# Mutations in a nanobody directed at a MarR family regulator

The target is a MarR family winged helix-turn-helix transcriptional regulator from Pseudomonadota, and the sequence shown may be a single domain of it. The binder is a 112-residue nanobody.

Target sequence: MAEHIADPEADRTLTLAGDLRVALGAVIRRLRDQANPGDLTWSQKSVLSRIEREGPATISALARAEGVRPQSMGATVSGLETAGWLHGAPDPNDGRQTVLSLTPACVDMIRA

Starting nanobody: EVQLVESGGGLVQAGGSLRLSCVASGIDVERDHLAWYRQPPGNERDWVATIYIKYIRYADSVKGRFTVSRDNAKNTLYLQMNSLEPEDTATYYCWDGRKEIWGQGTLVTVSS

A model of the two together, with the target as the first chain:
Amino acid sequence: MAEHIADPEADRTLTLAGDLRVALGAVIRRLRDQANPGDLTWSQKSVLSRIEREGPATISALARAEGVRPQSMGATVSGLETAGWLHGAPDPNDGRQTVLSLTPACVDMIRA
Amino acid sequence: EVQLVESGGGLVQAGGSLRLSCVASGIDVERDHLAWYRQPPGNERDWVATIYIKYIRYADSVKGRFTVSRDNAKNTLYLQMNSLEPEDTATYYCWDGRKEIWGQGTLVTVSS
């Protein structure tokens, strides 16, 4: 007897569900960020606090200290730079390394 | 106009002391990532000390002998150098990591 034929509608449904899960994940992340405008994430607060306590640092040093991968730290740092809390400058003795420090706005915020 | 101007260099006997000044314009010494570097004759520029908010660090070769400080009212960074040795002979530079600028340098010569 012929086998059960795969249900084309079920196959399309599984593909759509996967696409929806990915799209919903992106929407949820965007809504979370909008729901907390001006609030820093735990990771962002930890990075700023560490630089304030321990001085300027590279992404690699921050990643090791925070226990995350450099790519994840790169994203955290990029967000803080875009928001105006961090500034990156080349190390005078090794221009391949970028050293991150708090902006004047961040220093003022910490002192308030 | 953004500028760093060092002064206070000169000739001093081994065991003596000097105080270097770095007067800043267009830079906020209280908030910026500031450092002293030195370039011995015929050699590369070496890091000496960093001051950044409350973070202060020294190169091993100068710990206990040099002290970095600042006067926010005069917008001036200082380097107090005690127990000077002939190996401390160099041109000393002030550096701002946010504006990525150097001063002109001030020559310190320590004679034996």
């Amino acid at each position: 007897m012929a086998e059960h034929i795969a249900d084309p509608e079920a196959d399309r449904t599984l593909t759509l569900a996967g696409d929806l899960r990915v799209a919903l994940g992106a929407v949820i992340r965007r809504l979370r960020d909008q729901a907390n405008p001006g609030d820093l994430t735990w990771s962002q607060k930890s990075v700023l606090s560490r630089i304030e306590r321990e001085g300027p640092a590279t992404i690699s040093a921050l990643a090791r200290a925070e226990g995350v991968r450099p790519q994840s730290m790169g994203a955290t740092v990029s967000g803080l730079e875009t928001a105006g809390w961090l500034h990156g400058a080349p190390d005078p003795n090794d221009g391949r390394q970028t050293v991150l420090s708090l902006t004047p706005a961040c220093v003022d915020m910490i002192r308030a | 106009e953004v500028q760093l101007v060092e002064s206070g260099g000169g000739l001093v006997q081994a065991g003596g002391s000097l105080r270097l000044s770095c007067v800043a314009s267009g830079i906020d010494v209280e908030r910026d990532h500031l450092a002293w570097y030195r370039q011995p004759p015929g050699n590369e520029r070496d890091w000496v000390a960093t001051i950044y908010i409350k973070y202060i660090r020294y190169a091993d070769s100068v710990k206990g002998r040099f002290t970095v400080s600042r006067d926010n009212a005069k917008n001036t960074l200082y380097l107090q150098m005690n127990s000077l040795e002939p190996e401390d002979t160099a041109t000393y530079y002030c550096w701002d990591g946010r504006k990525e600028i150097w001063g002109q340098g001030t020559l310190v010569t320590v004679s034996s």

The site spans target helices (residues 52–54 and 104–111), strands (87–90 and 99–102) and adjoining loops. Numbering is sequential along each chain and follows no antibody scheme. All structures and binding effects described here are computed, not measured.

Each candidate adds one mutation to the parent sequence, the best design up to that point. The first parent is the starting nanobody, which has no reliably predicted position on the target.

## 1. R31L

R31L, in CDR1, is expected to give a weaker binder. It trades a positive charge for a hydrophobic side chain, but neither version docks reliably, so contacts cannot explain the difference. Arg31 stays.

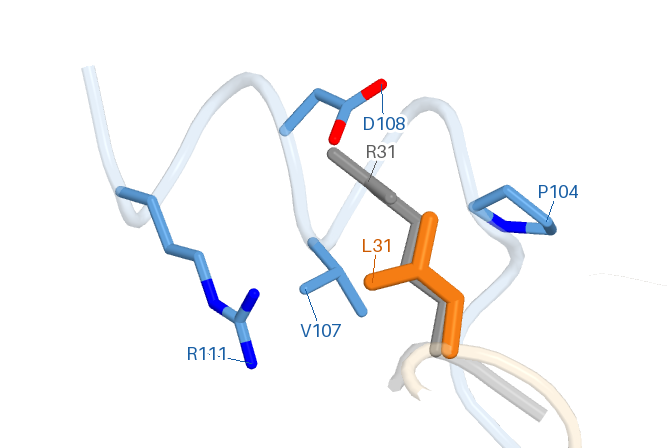
R31L near target Pro104, Val107, Asp108 and Arg111, with the old side chain gray, the new one orange and target residues blue. Dashes in these pictures mark polar contacts in a single prediction; only those that persist from model to model count as bonds in the text.

## 2. R98Y

With R98Y in CDR3, the nanobody is expected to be a much stronger binder. A well-defined pose emerges, in which Tyr98 lies against target His87, Thr103 and Pro104 and forms a backbone hydrogen bond with His87. An uncharged ring plausibly suits this patch better than flexible, charged arginine. The candidate becomes the parent sequence.

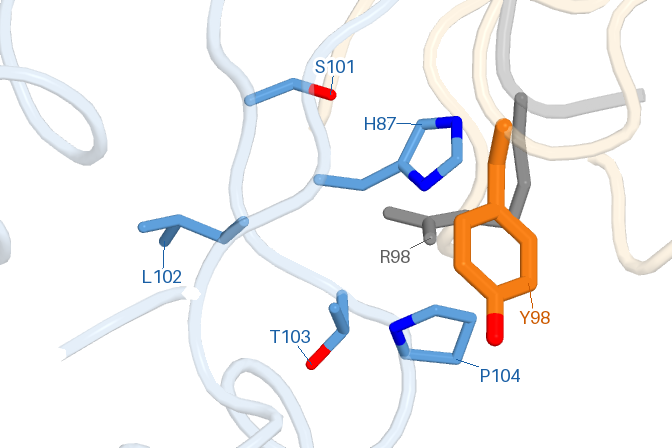
R98Y with target His87, Ser101, Leu102, Thr103 and Pro104.

## 3. E30D

The CDR1 mutation E30D is expected to yield a stronger binder. Glu30 forms a salt bridge with target Arg111; Asp30 keeps it and adds a backbone hydrogen bond to the same residue. The shorter acid may let the loop approach more closely. E30D is carried forward.

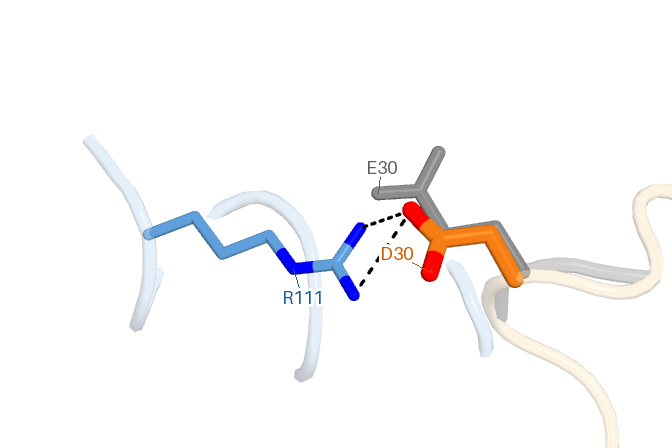
E30D with target Arg111.

## 4. Y98F

Y98F is expected to make a much weaker binder. Tyr98 rests against target His87, Thr103 and Pro104, whereas with Phe98 the complex cannot be placed reliably. Only a hydroxyl is removed, and the parent's hydrogen bond here involves backbone, so the contacts leave this large effect unexplained. Tyr98 is retained.

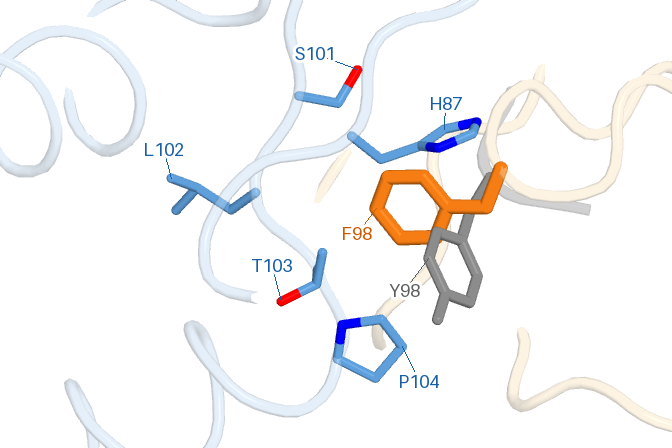
Y98F with target His87, Ser101, Leu102, Thr103 and Pro104.

## 5. I53W

A much weaker binder is expected from I53W, in CDR2. Ile53 touches target Val107, while Trp53 also reaches Glu52, Leu102, Ile110 and Arg111. The wider contact brings no benefit, perhaps because the bulky indole crowds the helix. The parent sequence is unchanged.

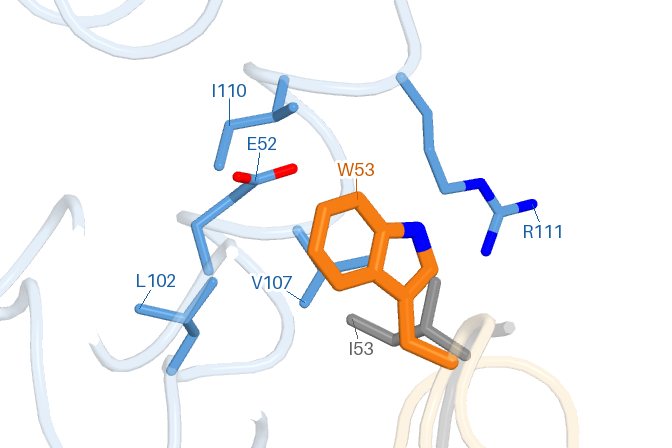
I53W, with the old binder overlaid on the new pose, beside target Glu52, Leu102, Val107, Ile110 and Arg111.

## 6. R31Y

The R31Y candidate is expected to be a much weaker binder. In the parent's pose, Arg31 lies along target Pro104, Val107 and Asp108 and forms a salt bridge with Asp108, although it is also near the positive Arg111. Tyr31 covers the same surface but offers Asp108 only a neutral hydrogen bond. Losing the charge pair probably outweighs any relief from repulsion, and Arg31 stays.

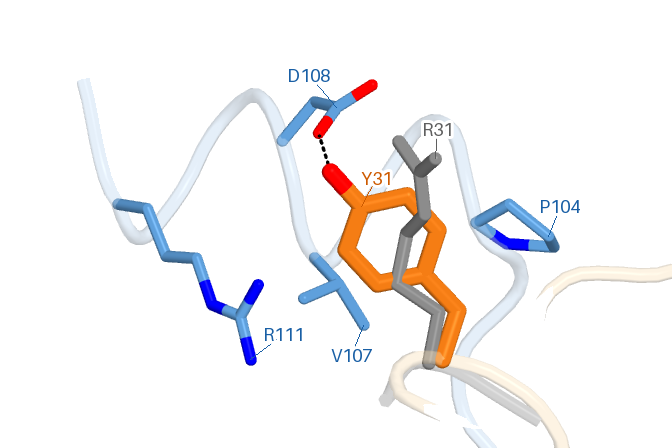
R31Y with target Pro104, Val107, Asp108 and Arg111.

## 7. Y52W

Y52W, in CDR2, is expected to produce a much weaker binder. Tyr52 contacts target Gly55, Pro56, Ser101 and Leu102 and hydrogen-bonds to the Leu102 backbone. With Trp52, no dependable pose remains. The larger ring may be unable to fit while reaching that backbone, and the mutation is dropped.

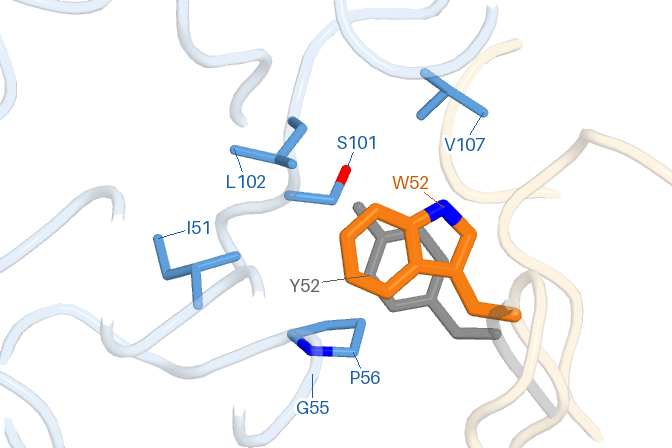
Y52W with target Ile51, Gly55, Pro56, Ser101, Leu102 and Val107.

## 8. H33L

With H33L in CDR1, a weaker binder is expected. His33 and Leu33 both sit against target Pro56 and Ser101, so the contacts do not distinguish them. A small polar ring may be a better neighbor for the serine hydroxyl. His33 is kept.

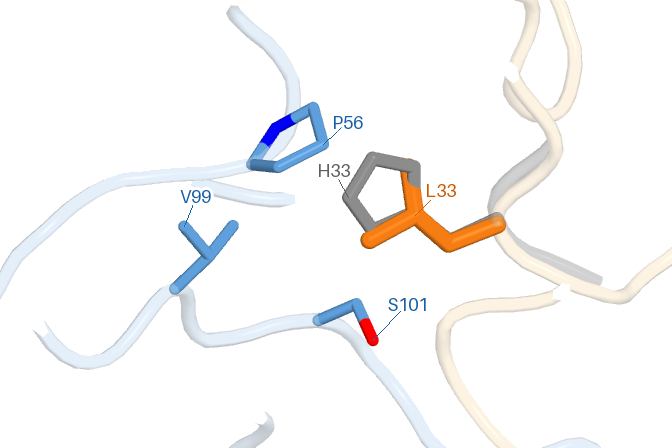
H33L with target Pro56, Val99 and Ser101.

## 9. Y52Q

Y52Q is expected to give a stronger binder. Gln52 gives up the tyrosine's contacts with target Gly55, Pro56 and Ser101, but still touches Leu102 and hydrogen-bonds to its backbone. Elsewhere, binder His33 gains a hydrogen bond to target Ser101, while binder Arg45 and Thr50 meet target Pro92 and Pro56, respectively. A slimmer side chain seems to preserve the polar anchor while letting other residues settle closer. This candidate is the new parent sequence.

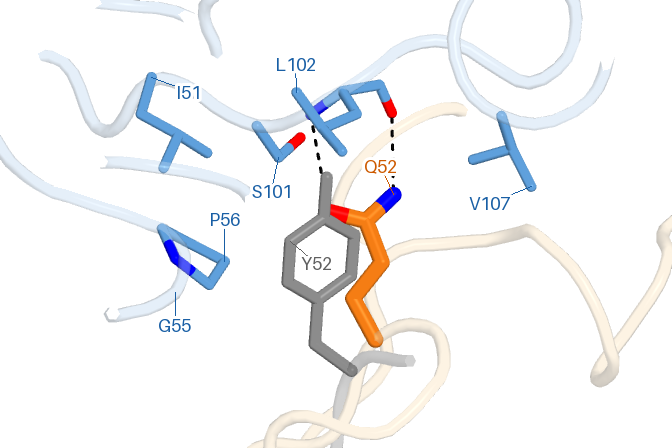
Y52Q with target Ile51, Gly55, Pro56, Ser101, Leu102 and Val107.

## 10. R31K

A stronger binder is expected from R31K. Lys31 retains the salt bridge with target Asp108 and the contacts with Pro104 and Val107, though it no longer lies against Asp108. Unlike Arg31, it avoids the like charge of target Arg111, and binder Arg70 is now clear of that residue too. Keeping the attraction with less repulsion probably accounts for the gain. R31K joins the parent sequence.

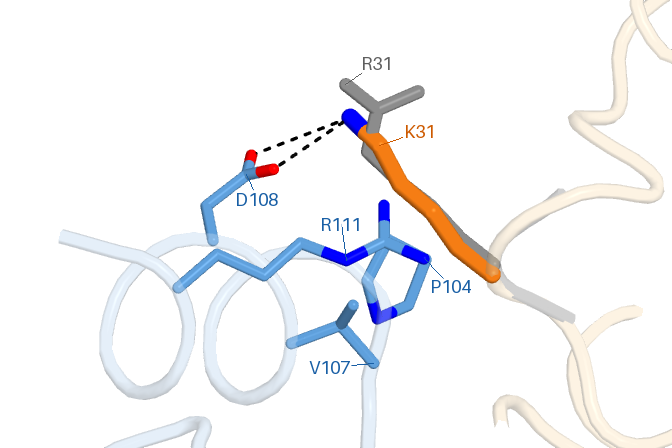
R31K with target Pro104, Val107, Asp108 and Arg111.

## 11. I53L

The I53L candidate is expected to bind about as well as its parent. Leu53 touches target Val107 just as Ile53 does, suggesting that either mid-sized aliphatic shape fits where tryptophan is too large. Ile53 remains.

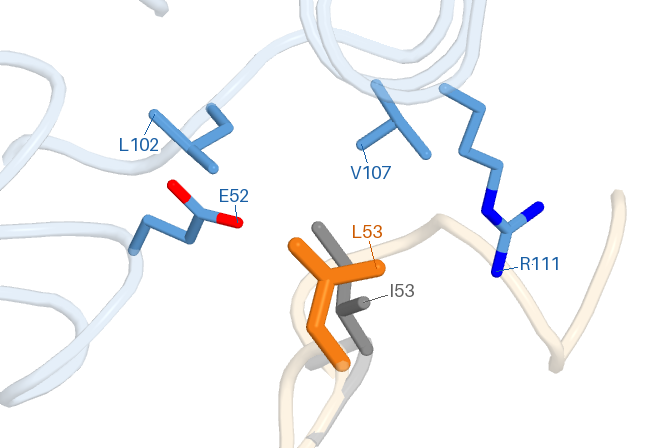
I53L with target Glu52, Leu102, Val107 and Arg111.

## 12. G97S

G97S, in CDR3, is expected to make a weaker binder. Gly97 only grazes target His87 and Ala89, whereas Ser97 forms a backbone hydrogen bond with His87 and a hydrogen bond with Ser101. Binder Lys31 and Trp47 also gain contacts with target Asp108 and Asn93, respectively. However, binder His33 loses its bond to Ser101, binder Arg45 loses its side-chain bond to Asn93, and binder Arg70 again approaches target Arg111. The new interactions appear to displace better ones, and Gly97 stays.

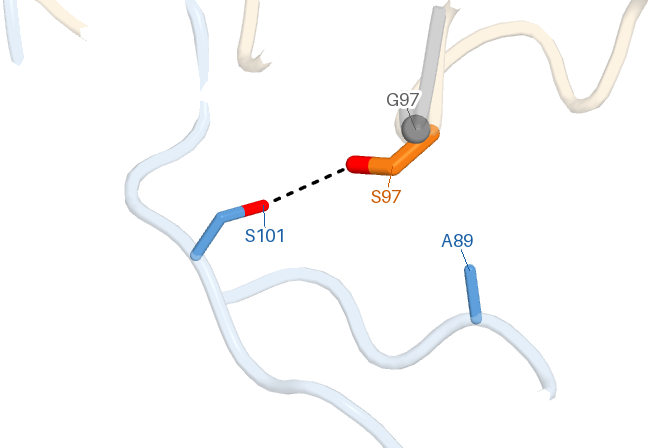
G97S with target Ala89 and Ser101.

## 13. Y98W

With Y98W, the nanobody is expected to be a much weaker binder. Trp98 still covers target His87, Thr103 and Pro104, but the backbone hydrogen bond to His87 disappears and the nanobody shifts. Binder Lys31, Trp47 and Gln52 pick up contacts, while His33 separates from target Pro56 and Ser101. The indole may be too large for the parent's arrangement, so Tyr98 is kept.

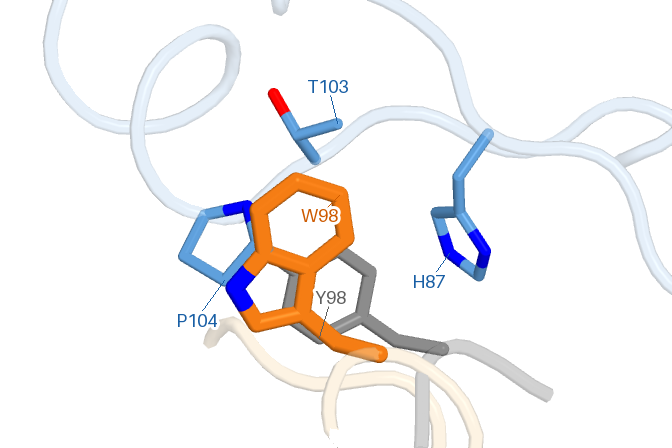
Y98W with target His87, Thr103 and Pro104.

## 14. Q52L

Q52L is expected to yield a much weaker binder. Gln52 hydrogen-bonds to the backbone of target Leu102, which a leucine side chain cannot do, and the candidate has no reliable pose. Together with the tyrosine and tryptophan results, this suggests a need for a well-placed polar group with little bulk. Gln52 is retained.

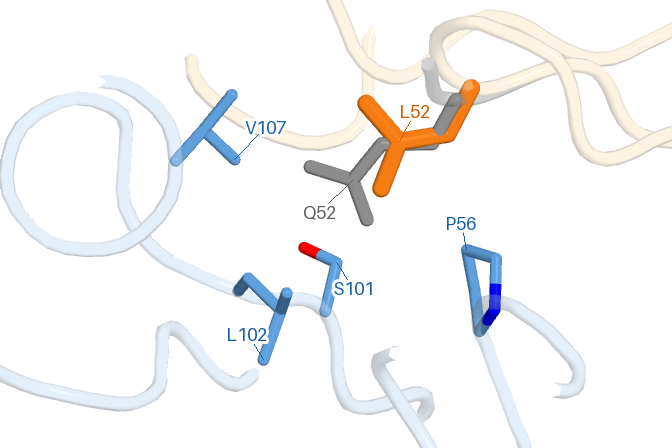
Q52L with target Pro56, Ser101, Leu102 and Val107.

## 15. H33W

The H33W candidate is expected to be a weaker binder. Trp33 extends beyond target Pro56 and Ser101 to Ala89 and Val99, but lacks the histidine's hydrogen bond to Ser101. Binder Gln52 now bonds to that serine, and binder Lys31 gains contact with target Asp108. Meanwhile, framework residues Tyr37 and Arg45 lose contacts with the target's Pro92–Asn93 loop, which suggests that the larger ring pushes this edge of the interface apart. His33 stays.

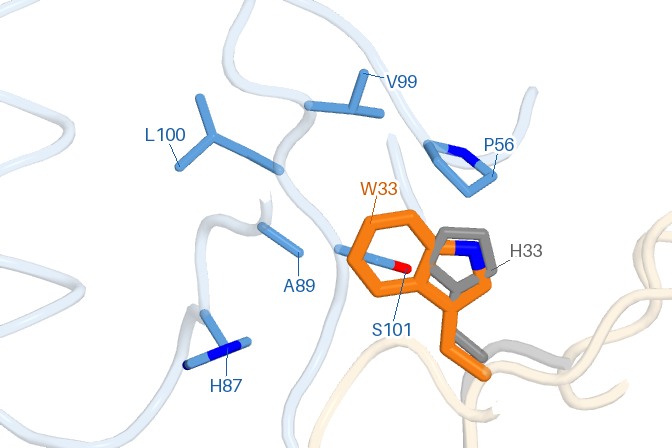
H33W with target Pro56, His87, Ala89, Val99, Leu100 and Ser101.

## 16. K31N

A much weaker binder is expected from K31N. Asn31 still touches target Pro104 and Val107, but hydrogen bonds to Asp108 and Arg111 replace the salt bridge with Asp108. Binder Tyr37 and Arg45 also lose contacts with target Pro92 and Asn93. As with tyrosine, neutral hydrogen bonding seems a poor substitute for positive charge. Lys31 is kept.

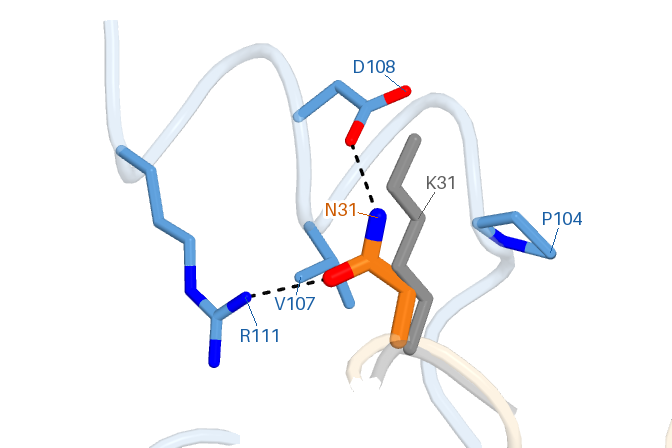
K31N with target Pro104, Val107, Asp108 and Arg111.

## 17. Y98L

Y98L is expected to give a weaker binder. Leu98 preserves the backbone hydrogen bond to target His87 and the contacts with His87, Thr103 and Pro104, so these do not explain the decline. Leucine holds a pose where phenylalanine does not, which argues against a simple requirement for either a ring or a hydroxyl. Tyr98 remains.

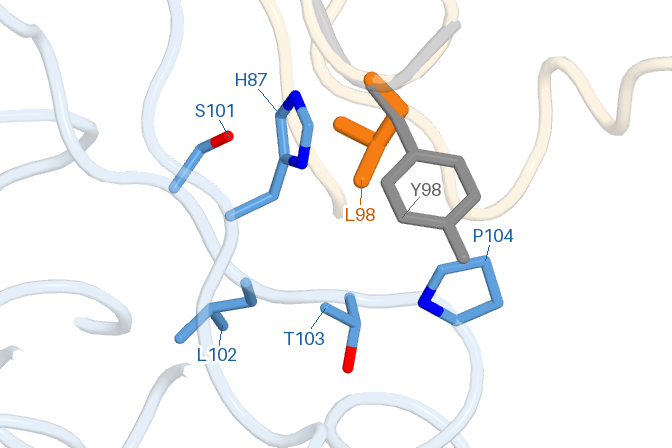
Y98L with target His87, Ser101, Leu102, Thr103 and Pro104.

## The best design

Candidate 10, carrying E30D, R31K, Y52Q and R98Y, is the best overall. It has a confidently modelled interface and is expected to be a much stronger binder than the starting nanobody.

Final nanobody: EVQLVESGGGLVQAGGSLRLSCVASGIDVDKDHLAWYRQPPGNERDWVATIQIKYIRYADSVKGRFTVSRDNAKNTLYLQMNSLEPEDTATYYCWDGYKEIWGQGTLVTVSS

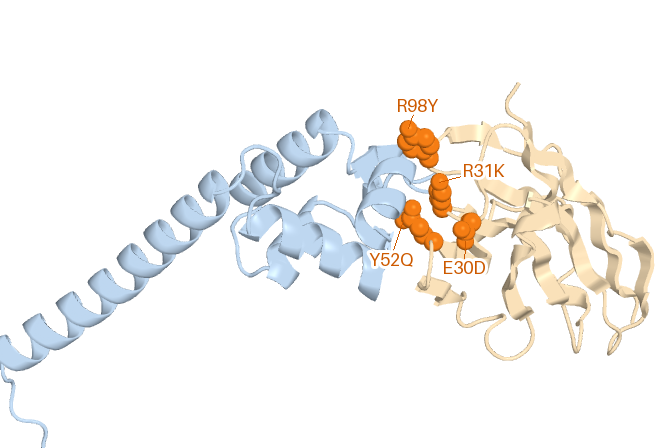
The whole final complex, with the target pale blue, the binder pale orange and side chains that differ from the start as orange spheres.

## What the predictions favor

In CDR3, the predictions favor tyrosine at binder position 98, against target His87, Thr103 and Pro104, with glycine beside it at 97. In CDR1, they favor a short acid at 30 for target Arg111, lysine at 31 for target Asp108, and histidine at 33 for target Pro56 and Ser101. In CDR2, they favor glutamine at 52 to bond with the backbone of target Leu102, and isoleucine or leucine at 53 against target Val107.

Other modelled contacts are untested by mutation. Binder Tyr37, Arg45, Trp95 and Trp102 surround the target's Pro92–Asn93 loop, binder Thr50 and Tyr55 meet target Pro56, and binder Glu100 hydrogen-bonds to target His87.

The predictions argue against tryptophan at binder positions 33, 52, 53 and 98, a neutral residue at 31, leucine at 33 or 52, and positive charge close to target Arg111. Added contacts tend not to help when they displace an existing salt bridge or hydrogen bond.